Client: The target is a thiaminase-2/PQQC domain-containing protein from Actinomycetes.

Its sequence: MTDTAPRAADTTADPGAARPSITRLVRGRIDEVAAGWIDLPVLRGIADGTLDRAVFRNYLEQDFLYIAYYARIYVRLAAAATDDELVERFVKLASAIYSTELDHHRRASAPFGCDFESATPSTELGDYLDFFEEIKGDAADTLVGMTPCIYGYGVALSQLRAAATGDGEYATWLRIYSGDEYEAAMERHLALLDDLDITPERALELTDRALGLERAFWNQRPRT

The starting minibinder: VDDDVAGLSDEEFQALLGERLDAYDAFMEENEDDLDDPDIKAEKRAMALYLAAIIMAYQNRRR

Predicted structure:
């Protein structure tokens, strides 16, 4: 027999006080899933210095393309925003990619012989870009969907630093690419999440989809 | 805007972007007591959108 009487929980809670933090939910899910990424063959190979250089070169070339697309997302969000404070925040995020990340990426990639000019999107990158194109009509969906990249990358790098030994070129890459500028960009992005008009259920759905894409991106192999 | 980034190397674009970010931050600091003024808000928005535009133009020229 279904109980149709008004629920006490429906009338007794302050809805604002009961609302879960989107930032906390999304970070928590990423922390849980990305902690296992250290067991992926590519990340294990980075940590012990055994990864095939051609595999890592491919990753770096694809990450260059991804970083450029990621900056374009922030640019489009800035162009669409009507709140001047949001415009500034998105522009600062996009600019950080070019004023800091481009230099870091070039320096960290130098030992591996990348050809960024000739690189074209892999299947794994294409799937990730298709995901962003699917959700681009909603700024809240977009910002949540971007989070596993910027935050989950930090989780993965932390795991790699804990596992890595020696002073090889992979260890050098880890030191350069995990700098303080990345942390600042990540915190700026995360600060946007609690103000979003999005349900916890939708946020976790998008987070899980992007985590799968991020995992596949880390695990990609050269095409031949 | 397209002419502003035409032919720039990555290093030259980073320098342009850094100069324009510095100008934006200086404008914000100079006007920190007047940020609600409509003319200041309009200029702030114009400077920010210019930054977005040169990033977009630079990416489009590389593809």
């Amino acid at each position: 027999m279904t109980d149709t009487a008004p629920r006490a929980a429906d009338t007794t809670a302050d809805p604002g006080a009961a609302r879960p933090s989107i930032t906390r939910l999304v970070r928590g899910r990423i922390d849980e899933v990305a902690a296992g990424w250290i067991d992926l063959p590519v990340l294990r190979g980075i940590a012990d210095g055994t990864l095939d250089r051609a595999v890592f070169r491919n990753y770096l070339e694809q990450d260059f393309l991804y970083i450029a697309y990621y900056a374009r997302i922030y640019v489009r969000l800035a162009a669409a925003a009507t709140d001047d404070e949001l415009v500034e925040r998105f522009v600062k995020l996009a600019s950080a990619i070019y004023s800091t990340e481009l230099d870091h990426h070039r320096r960290a990639s130098a030992p591996f012989g990348c050809d960024f000019e000739s690189a074209t999107p892999s299947t794994e990158l294409g799937d990730y870009l298709d995901f962003f194109e699917e959700i681009k009509g909603d700024a809240a969906d977009t910002l949540v969907g971007m989070t596993p990249c910027i935050y989950g990358y930090g989780v993965a790098l932390s795991q790699l630093r804990a596992a890595a030994t020696g002073d090889g070129e992979y260890a050098t890459w880890l030191r350069i690419y995990s700098g303080d500028e990345y942390e600042a960009a990540m915190e700026r992005h995360l600060a946007l999440l609690d103000d979003l008009d999005i349900t916890p259920e939708r946020a976790l759905e998008l987070t899980d989809r992007a985590l799968g894409l991020e995992r596949a991106f880390w695990n990609q192999r050269p095409r031949t | 805007v397209d002419d502003d980034v035409a032919g720039l190397s990555d290093e030259e674009f980073q320098a342009l972007l850094g100069e324009r970010l510095d100008a934006y931050d200086a404008f914000m600091e100079e006007n920190e007591d007047d940020l609600d003024d409509p003319d200041i808000k309009a200029e702030k928005r114009a400077m920010a959108l210019y930054l977005a535009a040169i990033i977009m133009a630079y990416q489009n020229r590389r593809r």

Where does the binder sit?

Consultant: Its two helices lie against a mostly helical site. The target offers a hydrophobic patch around Val75, Val91 and Tyr98, bordered by charged residues such as Asp84, Glu88, Lys92 and Arg106. However plausible they seem, all the structures and binding effects here are predicted, not measured.

Client: The first candidate is A48L. The binder's Ala48, in the second helix, only grazes the target's Val87 and Val91.

Consultant: Predicted binding is essentially unchanged. Leu48 rests against both valines and Glu88, and the binder's Tyr24 gains a hydrogen bond to that glutamate, but the added contacts bring no clear benefit.

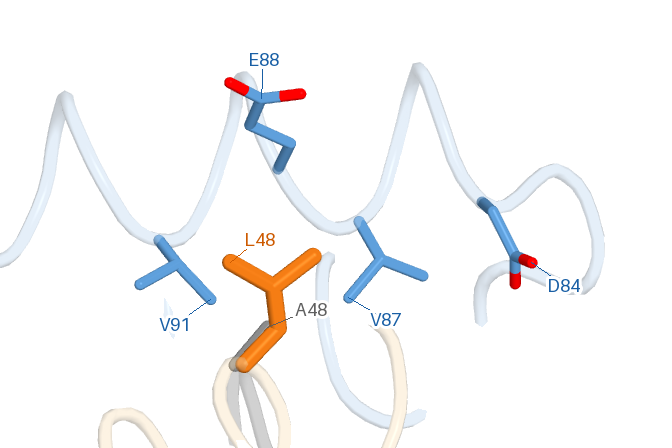
A48L, with the old side chain gray, the new one orange, and target residues Asp84, Val87, Glu88 and Val91 blue. Dashes in these pictures mark polar contacts in a single prediction; some don't hold up in repeat predictions, and the text doesn't count them.

Client: What about A48L together with L49M and L51I? Leu49 skims the target's Ala78, Ala79 and Val87, while Leu51 leans on its Val91.

Consultant: This combination is predicted to improve binding and becomes the parent sequence. The Leu48 and Tyr24 contacts recur, Met49 settles against Ala78 and Ala79, and Ile51 stays on Val91. Flexible methionine may suit the small alanines, though no single mutation can take the credit.

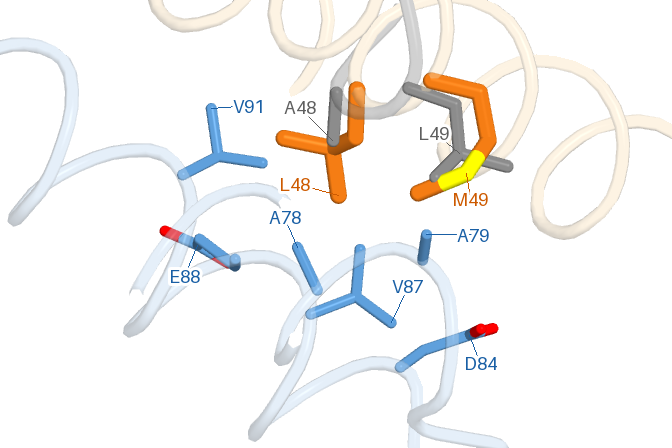
A48L and L49M near target residues Ala78, Ala79, Val87 and Val91.

Client: Next come F13Y, K41H and A52I together. Phe13, in the first helix, contacts the target's Tyr98; Lys41 just reaches its Asp84, and Ala52 its Val75 and Val91.

Consultant: They are expected to hurt badly. No reliable binding arrangement emerges, so contacts cannot explain why. Isoleucine might crowd the valines, but any of the three could be responsible.

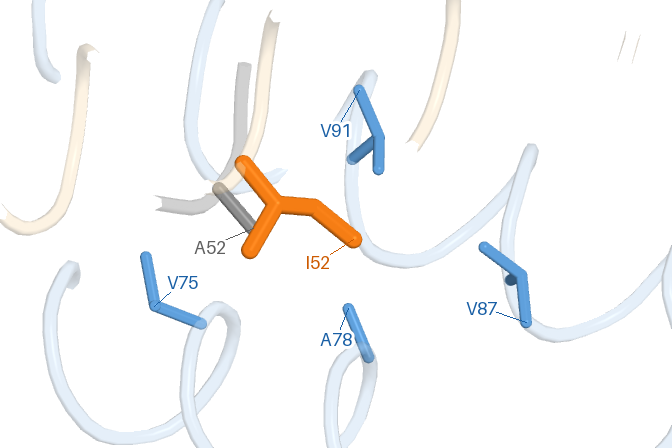
A52I among target residues Val75, Ala78, Val87 and Val91.

Client: And R45T? Arg45, in the second helix, forms a salt bridge with the target's Asp84 and a hydrogen bond to its Ala81 backbone.

Consultant: That is predicted to impair binding. Thr45 loses both interactions and hardly meets Asp84, probably because it is too short.

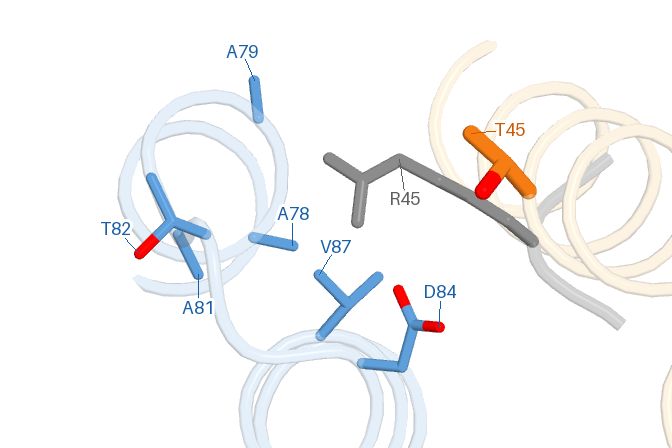
R45T beside target residues Ala81, Asp84 and Val87.

Client: How does Y58R fare? Tyr58, late in the second helix, lies against the target's Tyr98.

Consultant: It is expected to hurt. Arg58 still touches Tyr98, but the binder's Gln59 loses its hydrogen bonds to the target's Arg72 and Tyr98. The aromatic ring may help hold that network in place.

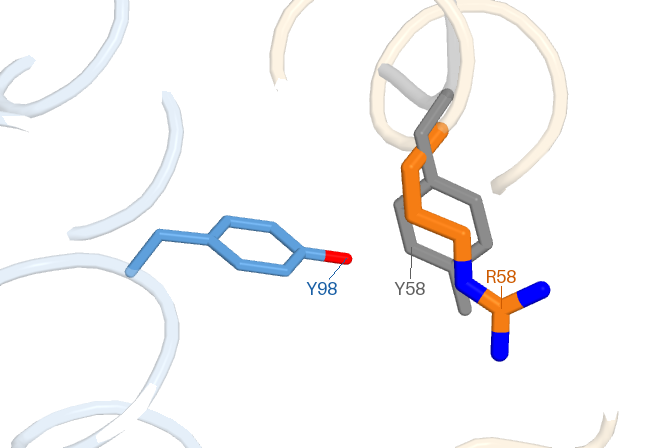
Y58R beside the target's Tyr98.

Client: What of Q59Y? Gln59 sits against the target's Ala68, Arg72 and Tyr98, hydrogen bonding to the alanine's backbone and to the other two residues.

Consultant: The mutation is predicted to impair binding. Tyr59 touches all three plus Ala71, but those hydrogen bonds vanish and contacts shift elsewhere. A bulky ring apparently cannot replace an amide that both donates and accepts hydrogen bonds.

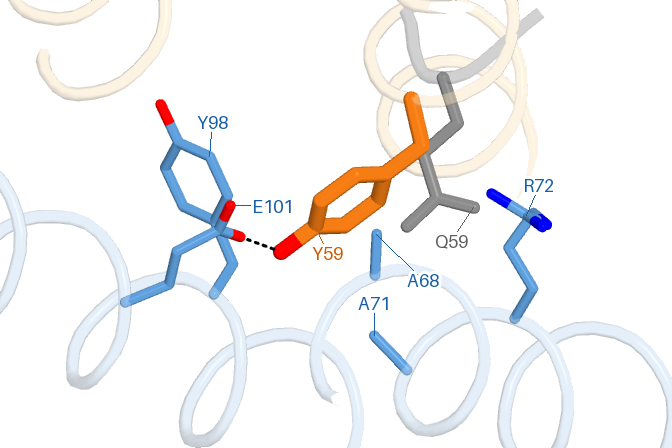
Q59Y with target residues Ala68, Ala71, Arg72 and Tyr98.

Client: In the first helix there is Y24E. Tyr24 rests on the target's Glu88 and Lys92, with a hydrogen bond to Glu88.

Consultant: Glutamate is expected to hurt here. It forms a salt bridge with Lys92 but puts negative charge near Glu88. Repulsion and the lost ring contacts likely outweigh the new pairing.

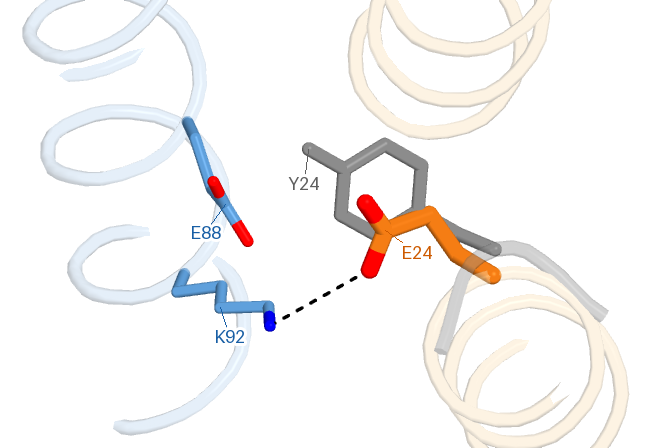
Y24E with target residues Glu88 and Lys92.

Client: How about R45K, replacing the arginine that links to the target's Asp84 and Ala81 backbone?

Consultant: Lysine is predicted to impair binding. It lies against the target's Val87 and makes neither link, which suggests that positive charge alone is insufficient.

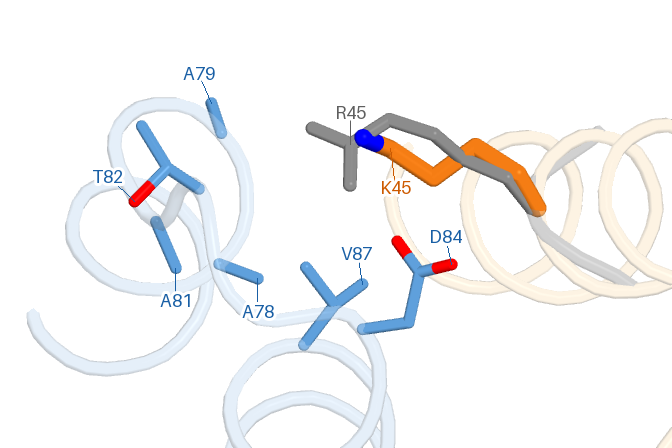
R45K beside target residues Ala81, Asp84 and Val87.

Client: And R45M, with the same two links at stake?

Consultant: Little change in binding is expected, so the parent sequence keeps arginine. Met45 lies along both Asp84 and Val87 of the target. That contact, fuller than threonine's or lysine's, may offset the missing polar interactions.

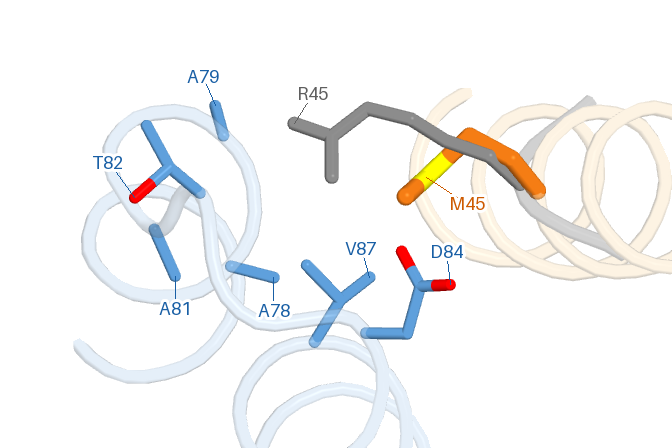
R45M beside target residues Ala81, Asp84 and Val87.

Client: What does I51Q do? Ile51, midway along the second helix, touches the target's Val91.

Consultant: Predicted binding holds steady, and isoleucine stays. Gln51 also touches Val91, so this contact seems not to demand a strictly hydrophobic residue.

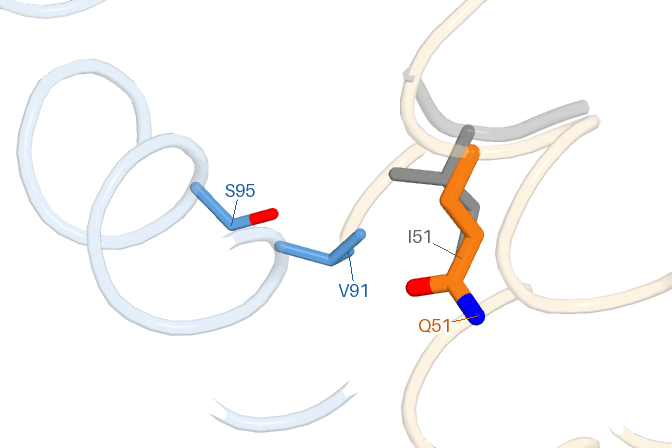
I51Q near target residues Val91 and Ser95.

Client: Then D10E, at the start of the first helix. Asp10 lies against the target's Arg106 and forms a salt bridge with it.

Consultant: This is predicted to improve binding greatly, and it joins the parent sequence. Glu10 keeps both interactions, and its extra length may give better geometry. The contacts don't explain so large a gain, however: Glu10 nears the target's Asp103 and the binder's Arg62 nears Arg106, both like-charge pairs.

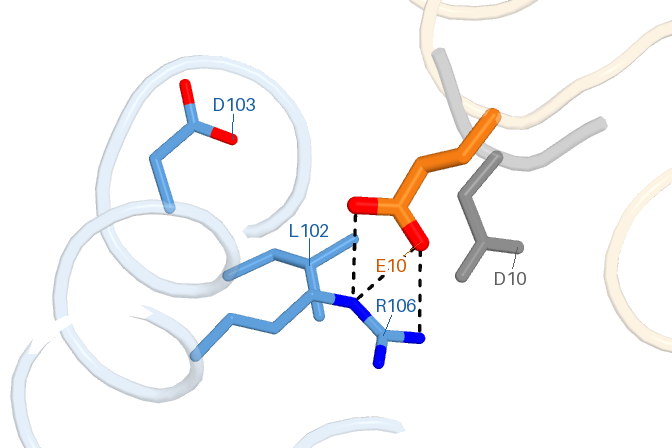
D10E with target residues Leu102, Asp103 and Arg106.

Client: Another candidate combines K41I, I51Y and R62F. Lys41 brushes the target's Asp84 and Ile51 contacts its Val91. Arg62, in the binder's tail, sits near the target's Arg106 and forms a salt bridge with its Glu117.

Consultant: The set is predicted to impair binding severely. The binder has no dependable placement, leaving the cause open. Tyrosine's bulk or the loss of two charged side chains could contribute.

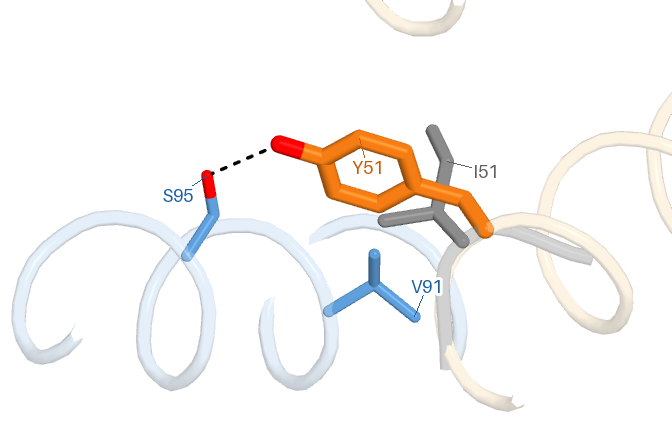
I51Y near target residues Val91 and Ser95.

Client: What about K44R? In the parent sequence, Lys44 on the second helix makes only glancing contact with the target's Asp84 and Glu88.

Consultant: It is expected to help and is carried forward. Arg44 lies against Asp84 and forms salt bridges with the target's Glu85 and Glu88, probably because its broad guanidinium group can span both. The binder's Lys41 also pairs with Asp84, while Arg45 moves its hydrogen bond from the target's Ala81 backbone to that of Thr82.

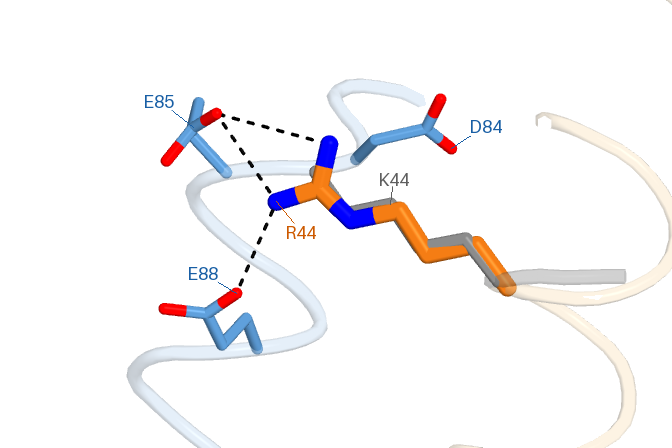
K44R facing target residues Asp84, Glu85 and Glu88.

Client: And M56F? Met56, in the second helix, rests on the target's Arg72 and Val75.

Consultant: The predicted effect is neutral, so methionine remains. Phe56 only skims Val75 and the binder's Gln59 loses its hydrogen bond to Arg72. A contact gained between the binder's Ile55 and the target's Ser95 may compensate.

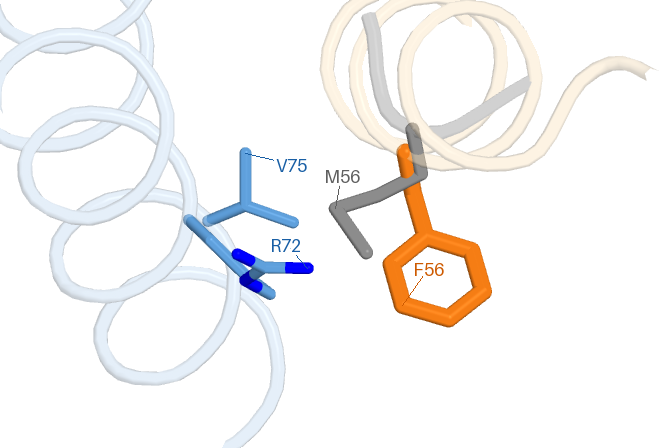
M56F beside target residues Arg72 and Val75.

Client: How does R44N compare? Arg44 touches the target's Asp84 and pairs with its Glu85 and Glu88.

Consultant: Asparagine is expected to hurt. It scarcely reaches Asp84, both salt bridges disappear, and the binder's Tyr24 loses its hydrogen bond to Glu88. A short, neutral side chain seems poorly matched to this acidic cluster.

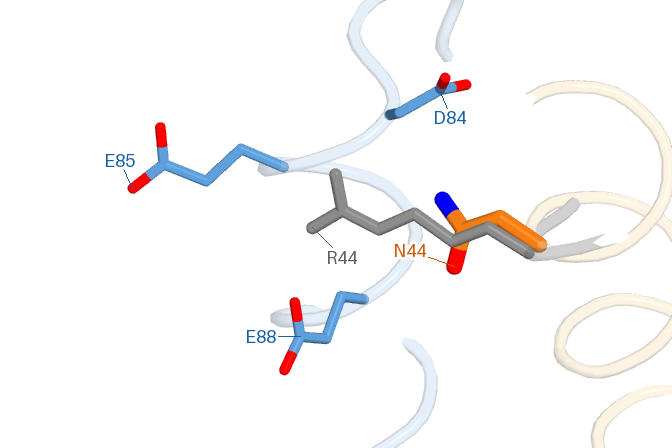
R44N facing target residues Asp84, Glu85 and Glu88.

Client: Which candidate is best overall?

Consultant: The one carrying D10E, K44R, A48L, L49M and L51I, which is predicted to bind far better than the starting design.

Its sequence: VDDDVAGLSEEEFQALLGERLDAYDAFMEENEDDLDDPDIKAERRAMLMYIAAIIMAYQNRRR

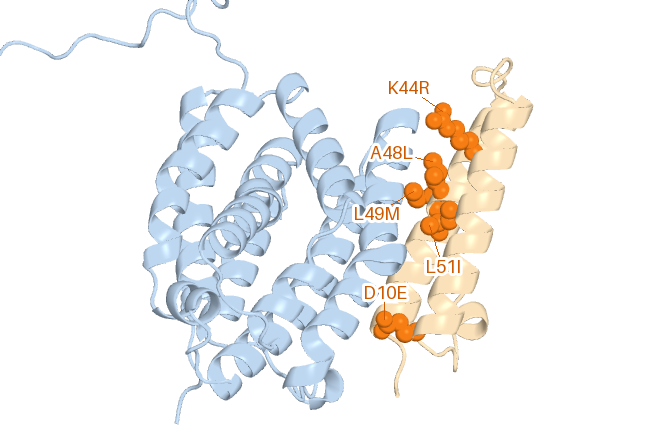
The final complex, with the target pale blue, the binder pale orange and side chains that differ from the start as orange spheres.

Client: So what does this target want from a binder?

Consultant: The predictions favor long, charged side chains at the edges: Glu10 for the target's Arg106, and Arg44 for its Glu85 and Glu88. Binder position 45 suits arginine or methionine over lysine or threonine.

In the middle, they favor hydrophobic residues, with the binder's Leu48, Met49, Ala52, Ile55 and Met56 covering the target's valines and alanines. Glutamine is tolerated at binder position 51, and phenylalanine at 56. The binder's Phe13, Tyr58 and hydrogen-bonding Gln59 meet the target's Tyr98, while Tyr24 lies across the target's Glu88 and Lys92.

They argue against giving the binder glutamate at 24, asparagine at 44, arginine at 58 or tyrosine at 59. Extra bulk at 51 or 52 also deserves caution, although that evidence comes only from combined mutations.